# Reading an antibody interface on the TOFU-6 RRM domain

The target is the RRM domain of embryonic developmental protein tofu-6 from Caenorhabditis elegans: AGFHIRNIPKAWNDWNLFHVFQNFGKVSYCRVVGQSNDGQVQLGFVNMMSVADADEVRKNLNDGNLIGENFTLKVTDHKN

The starting binder is an antibody Fv: VH: QVQLQESGPGLVKPSETLSLTCTVSGSSIINSSFHWVRQPPGKGLEGLGVILVRGSTDYNSALMSRVTISKDNSKSQVSLKMSSLTAADTAVYYCARESIDNPINVWGQGTTVTVSS VL: DIQMTQSPSSLSASLGDRVTISCSASQGISRYLNWYQQKPDGTVKLLIYYASSLESGVPSRFSGSGSGTDYTLTISSLQPEDIATYYCQQRYDLPATFGGGTKLEIK

Structure prediction before any mutation:
Amino acid sequence: AGFHIRNIPKAWNDWNLFHVFQNFGKVSYCRVVGQSNDGQVQLGFVNMMSVADADEVRKNLNDGNLIGENFTLKVTDHKN
Amino acid sequence: QVQLQESGPGLVKPSETLSLTCTVSGSSIINSSFHWVRQPPGKGLEGLGVILVRGSTDYNSALMSRVTISKDNSKSQVSLKMSSLTAADTAVYYCARESIDNPINVWGQGTTVTVSS
Amino acid sequence: DIQMTQSPSSLSASLGDRVTISCSASQGISRYLNWYQQKPDGTVKLLIYYASSLESGVPSRFSGSGSGTDYTLTISSLQPEDIATYYCQQRYDLPATFGGGTKLEIK
Repeated sequence: AGFHIRNIPKAWNDWNLFHVFQNFGKVSYCRVVGQSNDGQVQLGFVNMMSVADADEVRKNLNDGNLIGENFTLKVTDHKN
Repeated sequence: QVQLQESGPGLVKPSETLSLTCTVSGSSIINSSFHWVRQPPGKGLEGLGVILVRGSTDYNSALMSRVTISKDNSKSQVSLKMSSLTAADTAVYYCARESIDNPINVWGQGTTVTVSS
Repeated sequence: DIQMTQSPSSLSASLGDRVTISCSASQGISRYLNWYQQKPDGTVKLLIYYASSLESGVPSRFSGSGSGTDYTLTISSLQPEDIATYYCQQRYDLPATFGGGTKLEIK
């Protein structure tokens, strides 16, 4: 149950991303890759431990966005 | 400034139920999770449990039959209830906040609870 | 729940000394480990998150390291204001759990 995460703040590391998603369920994998074309934001991946945990994330999205006080993460399913 | 204030009775009798409230000022709590942590006299910090952004909870396994944590977003309050008190539950009780976008914990100053007949 | 074992339980050192405090988890926690300082008045603040990331405003003499199950807090040159009790906390598997604490005193 994996997600591709875009628009990650430049100052964030894996901890920040892990903390955000753990508020919605168990996280099995979390990595900030640190690449955008203009260098203003980062990209990352998050896998939730179960489908139920991933569904909890989806319930908190607004048009694919996870919105906090100082961030808006763009969250899409990472399917193969 | 986000501030947390614990409140409740300072003295409680054995076998009764402890009820504590953590009141949050300076920010909405809808995007926050909260930990309750206690510290018996002369001892270390012991996590009691956490309530997550959407209200799901995870409790300390040794205490889970006696502990309930709840969050009221409209009142900016988080509650701890602990049943079947004994003298071993005498401690300073803290609430601690994590926001969805900031991993930095904000701690209350703690409230002392004494369990004595 | 993940058990956190912290050593030593107390420590006495001289000003300027290098101080090391250890923390061990009952299973791997992938560096999701925090260090907290509790001053004698009971106030608690975060020093280090994600094993080695220094919280804003924390002096650079504090550092953290480790991976897997074993983690270390180091104070490179002990200062008078460092008198406190130090706690590790895993934040990998909820509920978060703490080490037993290390009470640090100045000789």

The site centres on a target helix bearing Trp15, Phe18, His19, Gln22 and Asn23, with Lys26, Glu56 and the loop around Glu69 nearby. Binder residues are always marked heavy or light, and unmarked residues belong to the target. Numbering runs sequentially along each chain, without an antibody numbering scheme.

All structures and binding outcomes here are computed, not measured. Each design adds substitutions to the parent, the best design so far.

## Design 1

Heavy Leu52 and heavy Val53 rest against target Asn23, while light Arg91 lies on Trp15 and hydrogen-bonds to Gln22. What follows from heavy p.Leu52Trp, heavy p.Val53Ala and light p.Arg91Gly?

Prediction: Modelled affinity falls, and the parent stays. The tryptophan reaches Gln22 and Asn23, but the alanine only grazes Asn23. The glycine bonds to Gln22 through its backbone and leaves Trp15. Packing lost with the smaller residues may outweigh what the tryptophan adds.

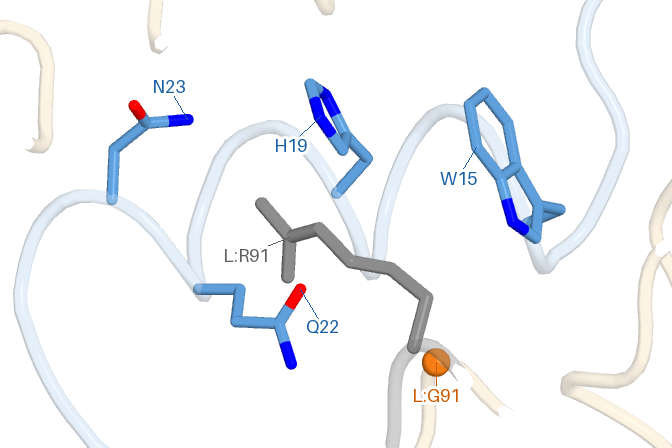
Light p.Arg91Gly, with the old residue gray, the new one orange, and target Trp15, His19, Gln22 and Asn23 blue. Here and below, any dashes link polar atoms that lie close in one sampled model; the text counts only contacts that most of the models share.

## Design 2

Heavy Glu98 touches target His19, heavy Ile100 sits against Val20 and Phe71, and light Ser53 grazes Asn13. How do heavy p.Glu98Lys, heavy p.Ile100His and light p.Ser53Asp fare?

Prediction: The design is predicted to bind far worse. It cannot be placed reliably on the target, so contacts offer no explanation. Reversing a charge while making a hydrophobic contact more polar may be too much for CDR-H3.

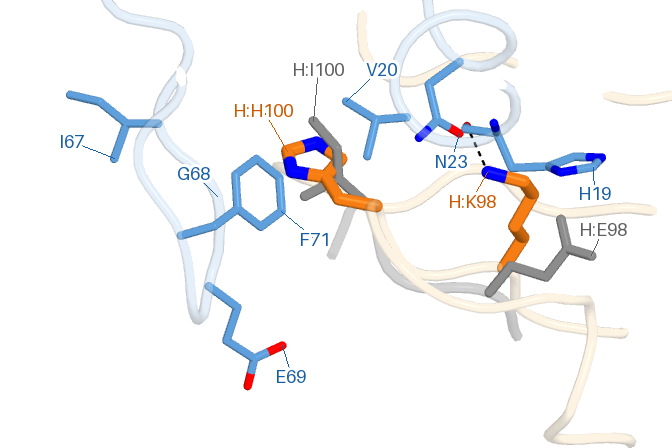
Heavy p.Ile100His and heavy p.Glu98Lys, with target His19, Val20, Asn23 and Phe71.

## Design 3

Heavy Arg54 forms a salt bridge with target Glu56, and heavy Arg97 has no stable contact. Light Tyr50 hydrogen-bonds to Asp14 and touches Trp15. What about heavy p.Arg54Asp, heavy p.Arg97Lys and light p.Tyr50Phe?

Prediction: This is a predicted loss. The aspartate puts a negative charge beside Glu56, probably turning attraction into repulsion. The phenylalanine keeps its packing but lacks the hydroxyl that bonded to Asp14, and the lysine stays out of contact.

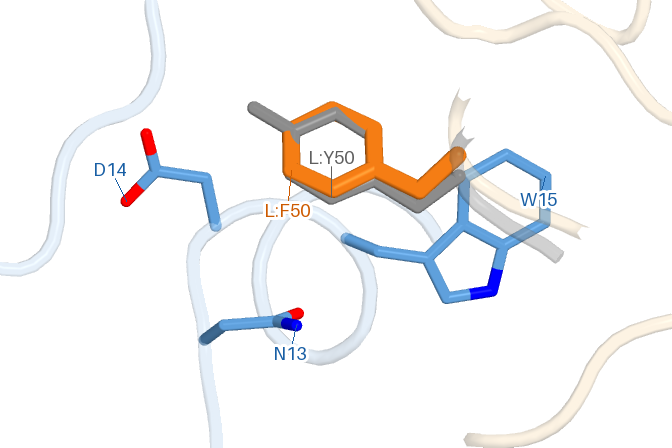
Light p.Tyr50Phe beside target Asn13, Asp14 and Trp15.

## Design 4

Heavy Pro103 and light Tyr32 both press on target Trp15, and the tyrosine also meets Phe18. What do heavy p.Pro103Thr and light p.Tyr32Pro do?

Prediction: Computed affinity falls steeply, with no dependable pose to inspect. Removing one proline and introducing another could reshape both loops, and an aromatic contact surface disappears too.

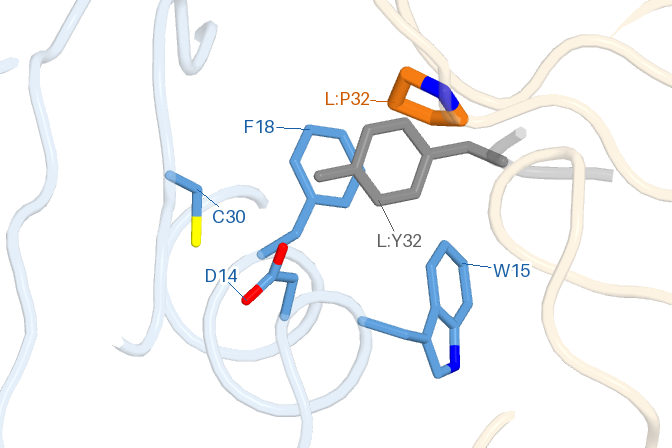
Light p.Tyr32Pro with target Asp14, Trp15, Phe18 and Cys30.

## Design 5

Heavy Arg54 pairs with target Glu56, light Tyr32 covers Trp15 and Phe18, and light Arg91 meets Trp15 and Gln22. Where do heavy p.Arg54Lys, light p.Tyr32Trp and light p.Arg91Gly lead?

Prediction: Binding is expected to be worse. The lysine keeps the charge but loses the salt bridge, perhaps for want of arginine's reach. The tryptophan retains the aromatic contacts, while the glycine again gives up Trp15.

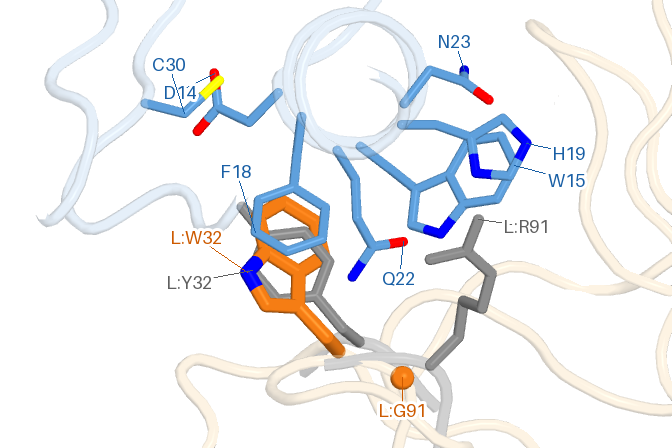
Light p.Tyr32Trp and light p.Arg91Gly around target Trp15, Phe18 and Gln22.

## Design 6

Heavy Asp101 hydrogen-bonds to target Asn70, and light Arg91 contacts Trp15 and Gln22. What is the effect of heavy p.Asp101His with light p.Arg91Gln?

Prediction: Modelled affinity is about unchanged, so the parent stays. The histidine touches Trp12 and makes a backbone hydrogen bond to Asn16. The glutamine bonds through its backbone to His19 and, unlike glycine, still covers Trp15, which may be why it is tolerated.

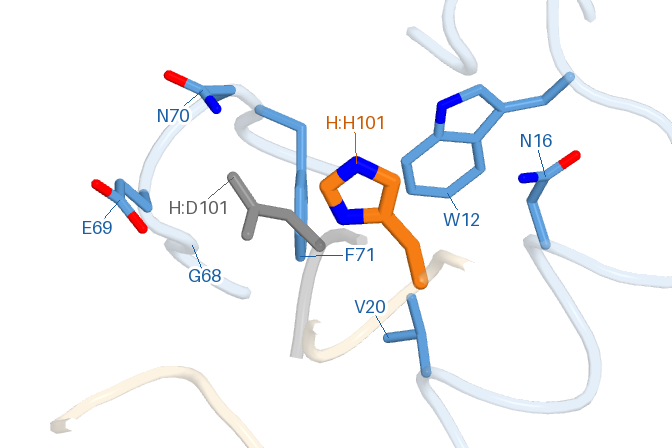
Heavy p.Asp101His among target Trp12, Asn16 and Asn70.

## Design 7

Heavy Asp101 bonds to target Asn70, light Asp93 forms a salt bridge with Lys26, and light Leu94 touches Gln22. How does the binder respond to heavy p.Asp101Gly, light p.Asp93Asn and light p.Leu94Tyr?

Prediction: It is predicted to bind about as well, and the parent is retained. The salt bridge disappears, but the tyrosine hydrogen-bonds to Gln22 and the glycine backbone to Asn16. These exchanges may roughly cancel.

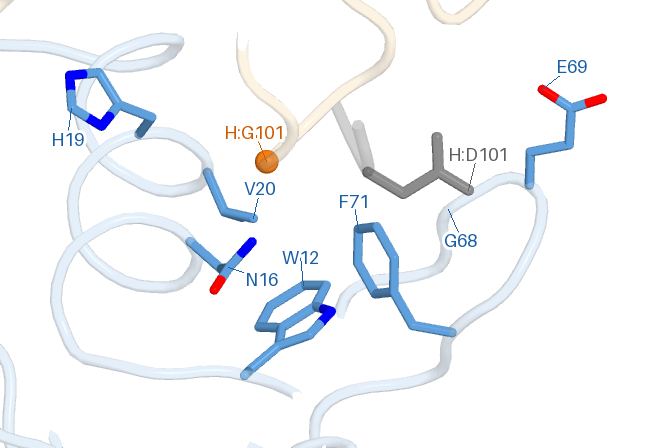
Heavy p.Asp101Gly with target Trp12, Asn16 and Glu69.

## Design 8

Neither heavy Ile104 in CDR-H3 nor light Ala96 in CDR-L3 consistently touches the target. What comes of heavy p.Ile104Leu and light p.Ala96Ile?

Prediction: Predicted affinity rises, and this becomes the parent. Neither new side chain makes a stable target contact. Elsewhere, the backbones of heavy Val53 and heavy Ser99 gain hydrogen bonds to Asn23, and heavy Asp58 pairs with Lys26, although light Tyr50 releases Asp14. The substitutions may act indirectly, by adjusting how the loops sit.

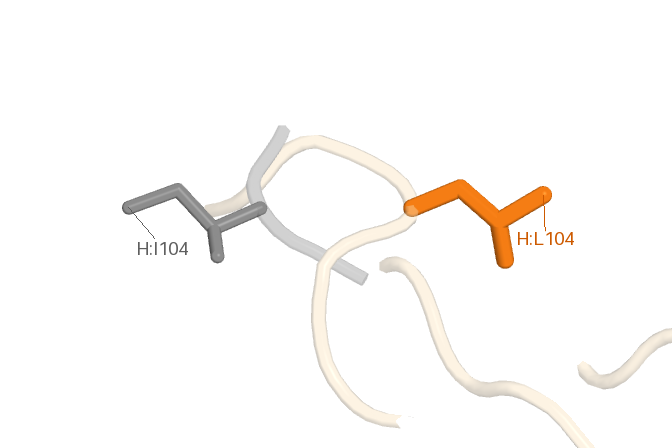
Heavy p.Ile104Leu, with the old binder overlaid on the new pose and no target residue near enough to draw.

## Design 9

Heavy Leu52 lies against target Asn23, light Tyr32 meets Trp15 and Phe18, and light Leu94 brushes Lys26. What happens with heavy p.Leu52Thr, light p.Tyr32Glu and light p.Leu94His?

Prediction: A large predicted loss follows, and the pose shifts. The glutamate bonds to His19 but leaves Trp15, while the threonine and histidine make no lasting contact. Heavy Ser33 and heavy Val53 lose their bonds to Asn23, so weakened holds on both Trp15 and Asn23 are plausible causes.

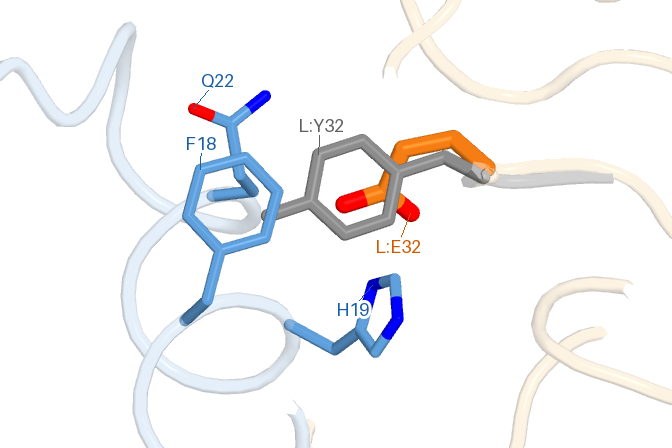
Light p.Tyr32Glu near target Phe18, His19 and Gln22, with the old binder overlaid on the new pose.

## Design 10

Heavy Ser33 hydrogen-bonds to target Asn23, and heavy Asp58 pairs with Lys26. How do heavy p.Ser33Ala and heavy p.Asp58Asn compare with the parent?

Prediction: The design is predicted to bind worse. Without the hydroxyl and the negative charge, neither position holds its partner. New hydrogen bonds elsewhere apparently fail to compensate.

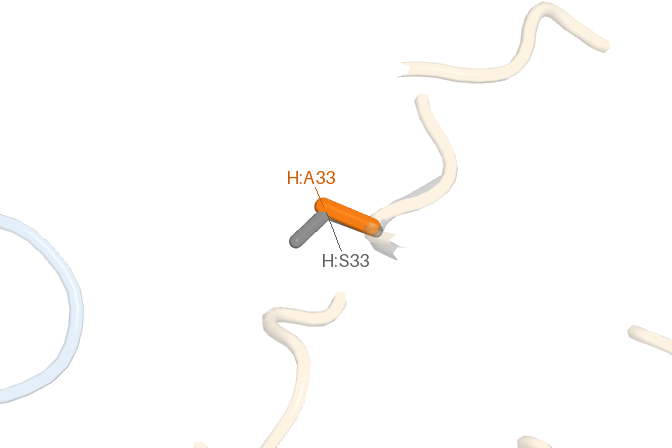
Heavy p.Ser33Ala, with the old binder overlaid on the new pose and no target residue within drawing range.

## Design 11

Light Tyr32 and light Tyr50 both meet target Trp15, and also touch Phe18 and Asn13, respectively. What do light p.Tyr32Leu and light p.Tyr50Leu bring?

Prediction: Computed affinity falls. Light Leu50 still reaches Trp15, but light Leu32 keeps only Phe18, and the binder shifts, shedding contacts with Asn23. Hydrophobicity alone may not replace these broad rings.

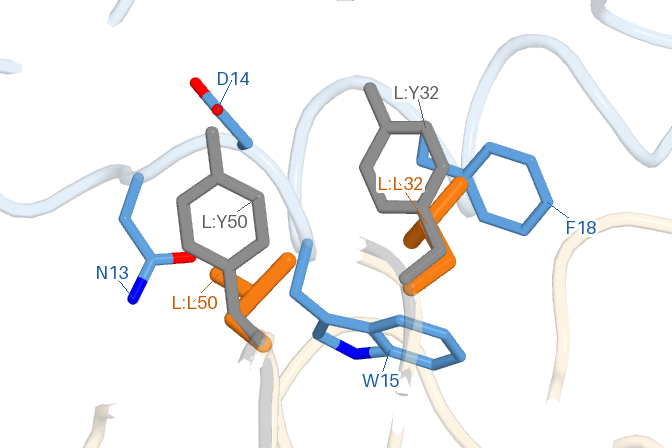
Light p.Tyr50Leu and light p.Tyr32Leu in an overlay with target Asn13, Asp14, Trp15 and Phe18.

## Design 12

Heavy Ser56 grazes target Phe24, while the backbone of heavy Ser99 bonds to His19 and Asn23. What results from heavy p.Ser56Met and heavy p.Ser99Arg?

Prediction: The pair brings a predicted loss. The methionine finds no stable partner. The arginine forms a salt bridge with Glu69 but gives up the backbone bonds, suggesting that a close fit to the helix matters more here.

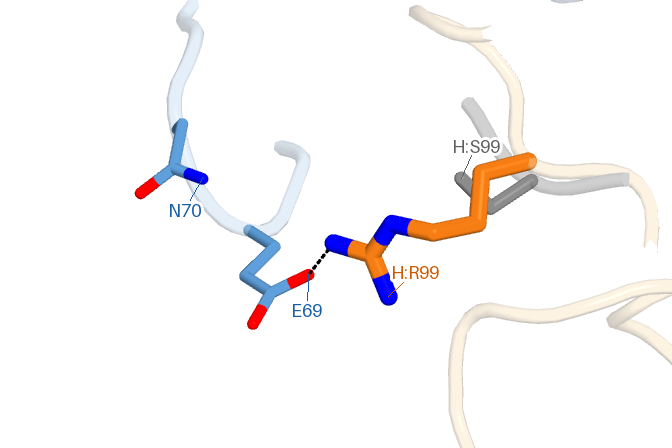
Heavy p.Ser99Arg in an overlay with target Glu69 and Asn70.

## Design 13

Heavy Ser99 bonds to target His19 and Asn23, heavy Asp101 contacts Gly68 and Glu69, and light Tyr49, in the framework, touches Trp15. How do heavy p.Ser99Lys, heavy p.Asp101Ser and light p.Tyr49His turn out?

Prediction: Binding is predicted to be far worse. The serine contacts Asn16 and Phe71, and the histidine keeps Trp15. Like arginine before it, the lysine pairs with Glu69 while bonds to Asn23 vanish. A long cation here may draw the loop out of position.

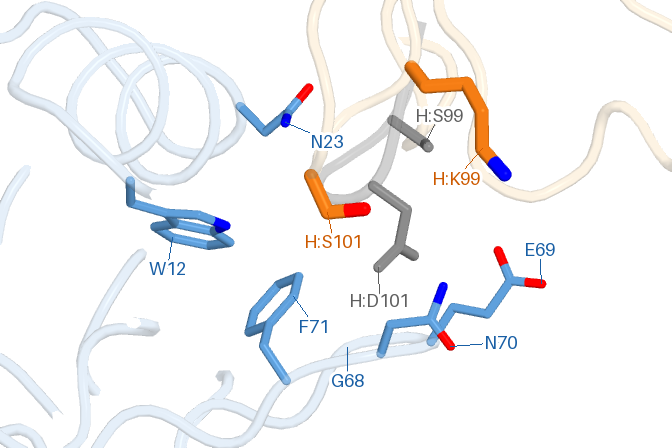
Heavy p.Asp101Ser and heavy p.Ser99Lys with target Asn23, Glu69 and Phe71.

## Design 14

Heavy Ile30 has no stable contact, heavy Ser56 brushes target Phe24, and heavy Glu98 rests on His19. What follows from heavy p.Ile30Thr, heavy p.Ser56Lys and heavy p.Glu98Asn?

Prediction: A predicted gain makes this the new parent. The asparagine hydrogen-bonds to Asn23, the lysine forms a salt bridge with target Asp53, and the threonine stays out of contact. Either new interaction could contribute, as could removing a negative charge, but their effects are not separated.

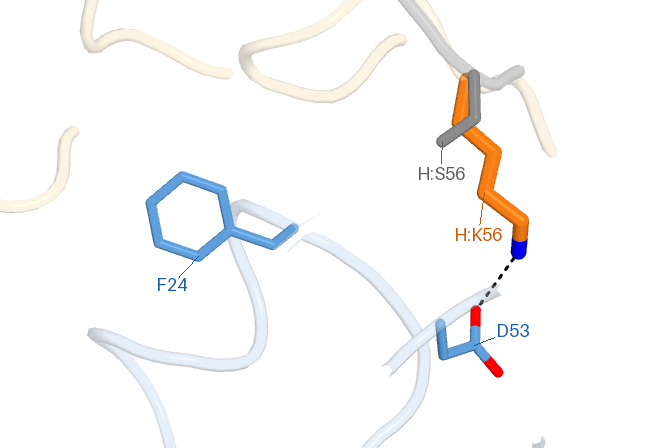
Heavy p.Ser56Lys with target Phe24 and Asp53.

## Design 15

Heavy Lys56 now pairs with target Asp53, whereas heavy Phe34 and heavy Asn105 make no regular contact. What about heavy p.Phe34Val, heavy p.Lys56Ser and heavy p.Asn105Leu?

Prediction: This design is predicted to bind better and becomes the parent. The restored serine only skims Phe24, so the salt bridge is dispensable in this combination. The valine and leucine stay off the target, while light Arg91 gains a backbone bond to His19. The contacts explain little of this result.

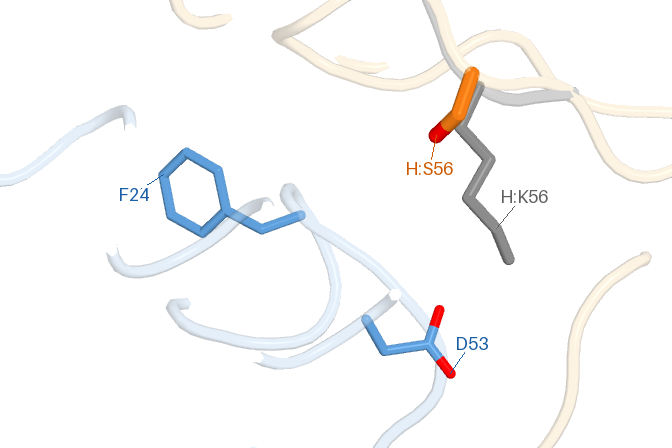
Heavy p.Lys56Ser with target Phe24 and Asp53.

## Design 16

Light Tyr32 spans target Trp15, Phe18 and His19, and light Asp93 pairs with Lys26. Where do light p.Tyr32Trp and light p.Asp93Phe lead?

Prediction: Modelled affinity falls. The tryptophan trades His19 for Asp14, and the phenylalanine exchanges the salt bridge for contact with Met49. Light Leu94 also loses its backbone bond to Lys26. The looser hold on Lys26 may matter, although design 7 tolerated losing that salt bridge.

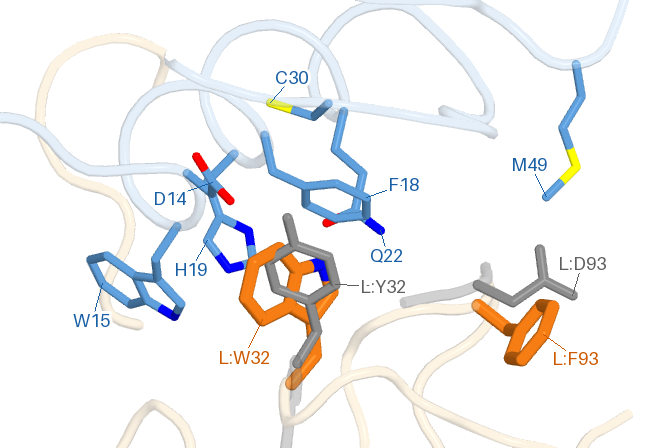
Light p.Tyr32Trp and light p.Asp93Phe with target Trp15, Phe18, His19 and Met49.

## Design 17

Heavy Asp101 bonds to the backbone of target Glu69, heavy Pro103 rests on Trp15 and His19, and light Tyr50 meets Asn13 and Trp15. What do heavy p.Asp101Ile, heavy p.Pro103Tyr and light p.Tyr50Gln do?

Prediction: The predicted loss is large. The isoleucine leaves Glu69 for Phe71, the tyrosine keeps the proline's partners, and the glutamine retains only Trp15. These modest changes hardly explain the drop, though losing proline's constraint on the loop might.

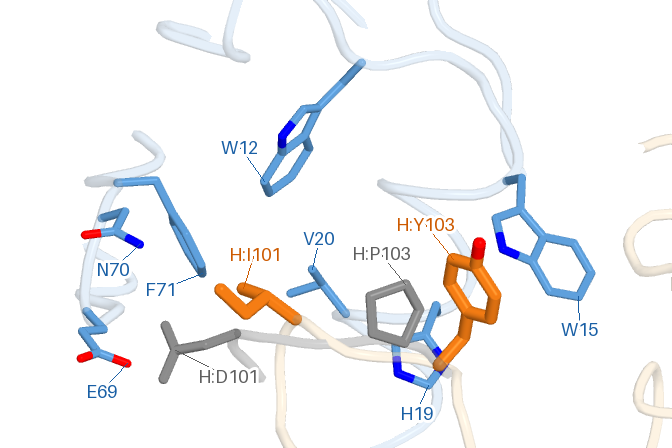
Heavy p.Asp101Ile and heavy p.Pro103Tyr with target Trp15, His19, Glu69 and Phe71.

## What this target wants

Design 15 is the best overall and is predicted to bind far better than the start: VH: QVQLQESGPGLVKPSETLSLTCTVSGSSITNSSVHWVRQPPGKGLEGLGVILVRGSTDYNSALMSRVTISKDNSKSQVSLKMSSLTAADTAVYYCARNSIDNPLLVWGQGTTVTVSS VL: DIQMTQSPSSLSASLGDRVTISCSASQGISRYLNWYQQKPDGTVKLLIYYASSLESGVPSRFSGSGSGTDYTLTISSLQPEDIATYYCQQRYDLPITFGGGTKLEIK

It carries heavy p.Ile30Thr, p.Phe34Val, p.Glu98Asn, p.Ile104Leu and p.Asn105Leu, plus light p.Ala96Ile.

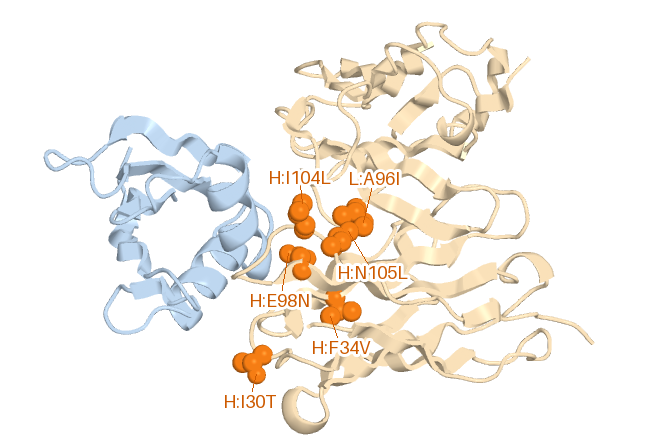
The final complex, with the target pale blue, the binder pale orange and side chains that differ from the start as orange spheres.

The predictions favor surrounding target Trp15 with light Tyr32, Tyr49, Tyr50 and Arg91, together with heavy Pro103 and Leu104. Tyrosine appears to suit light 32 and 50, and light 91 seems to need a side chain long enough to reach Trp15.

At target Asn23, they favor compact polar residues: heavy Ser33 and heavy Asn98 supply hydrogen bonds, as do the backbones of heavy Val53 and heavy Ser99. Heavy Leu52 and heavy Ile100 add hydrophobic packing against Asn23 and Phe24. Complementary charges complete the site, with heavy Arg54 facing Glu56, and heavy Asp58 and light Asp93 facing Lys26.

The predictions disfavor glycine at light 91, long cations at heavy 99, an acid at heavy 54, and replacing heavy Pro103, though each was tried only alongside other substitutions. They leave room for variation at heavy 101 and at loop positions with no direct target contact, which featured in every predicted gain.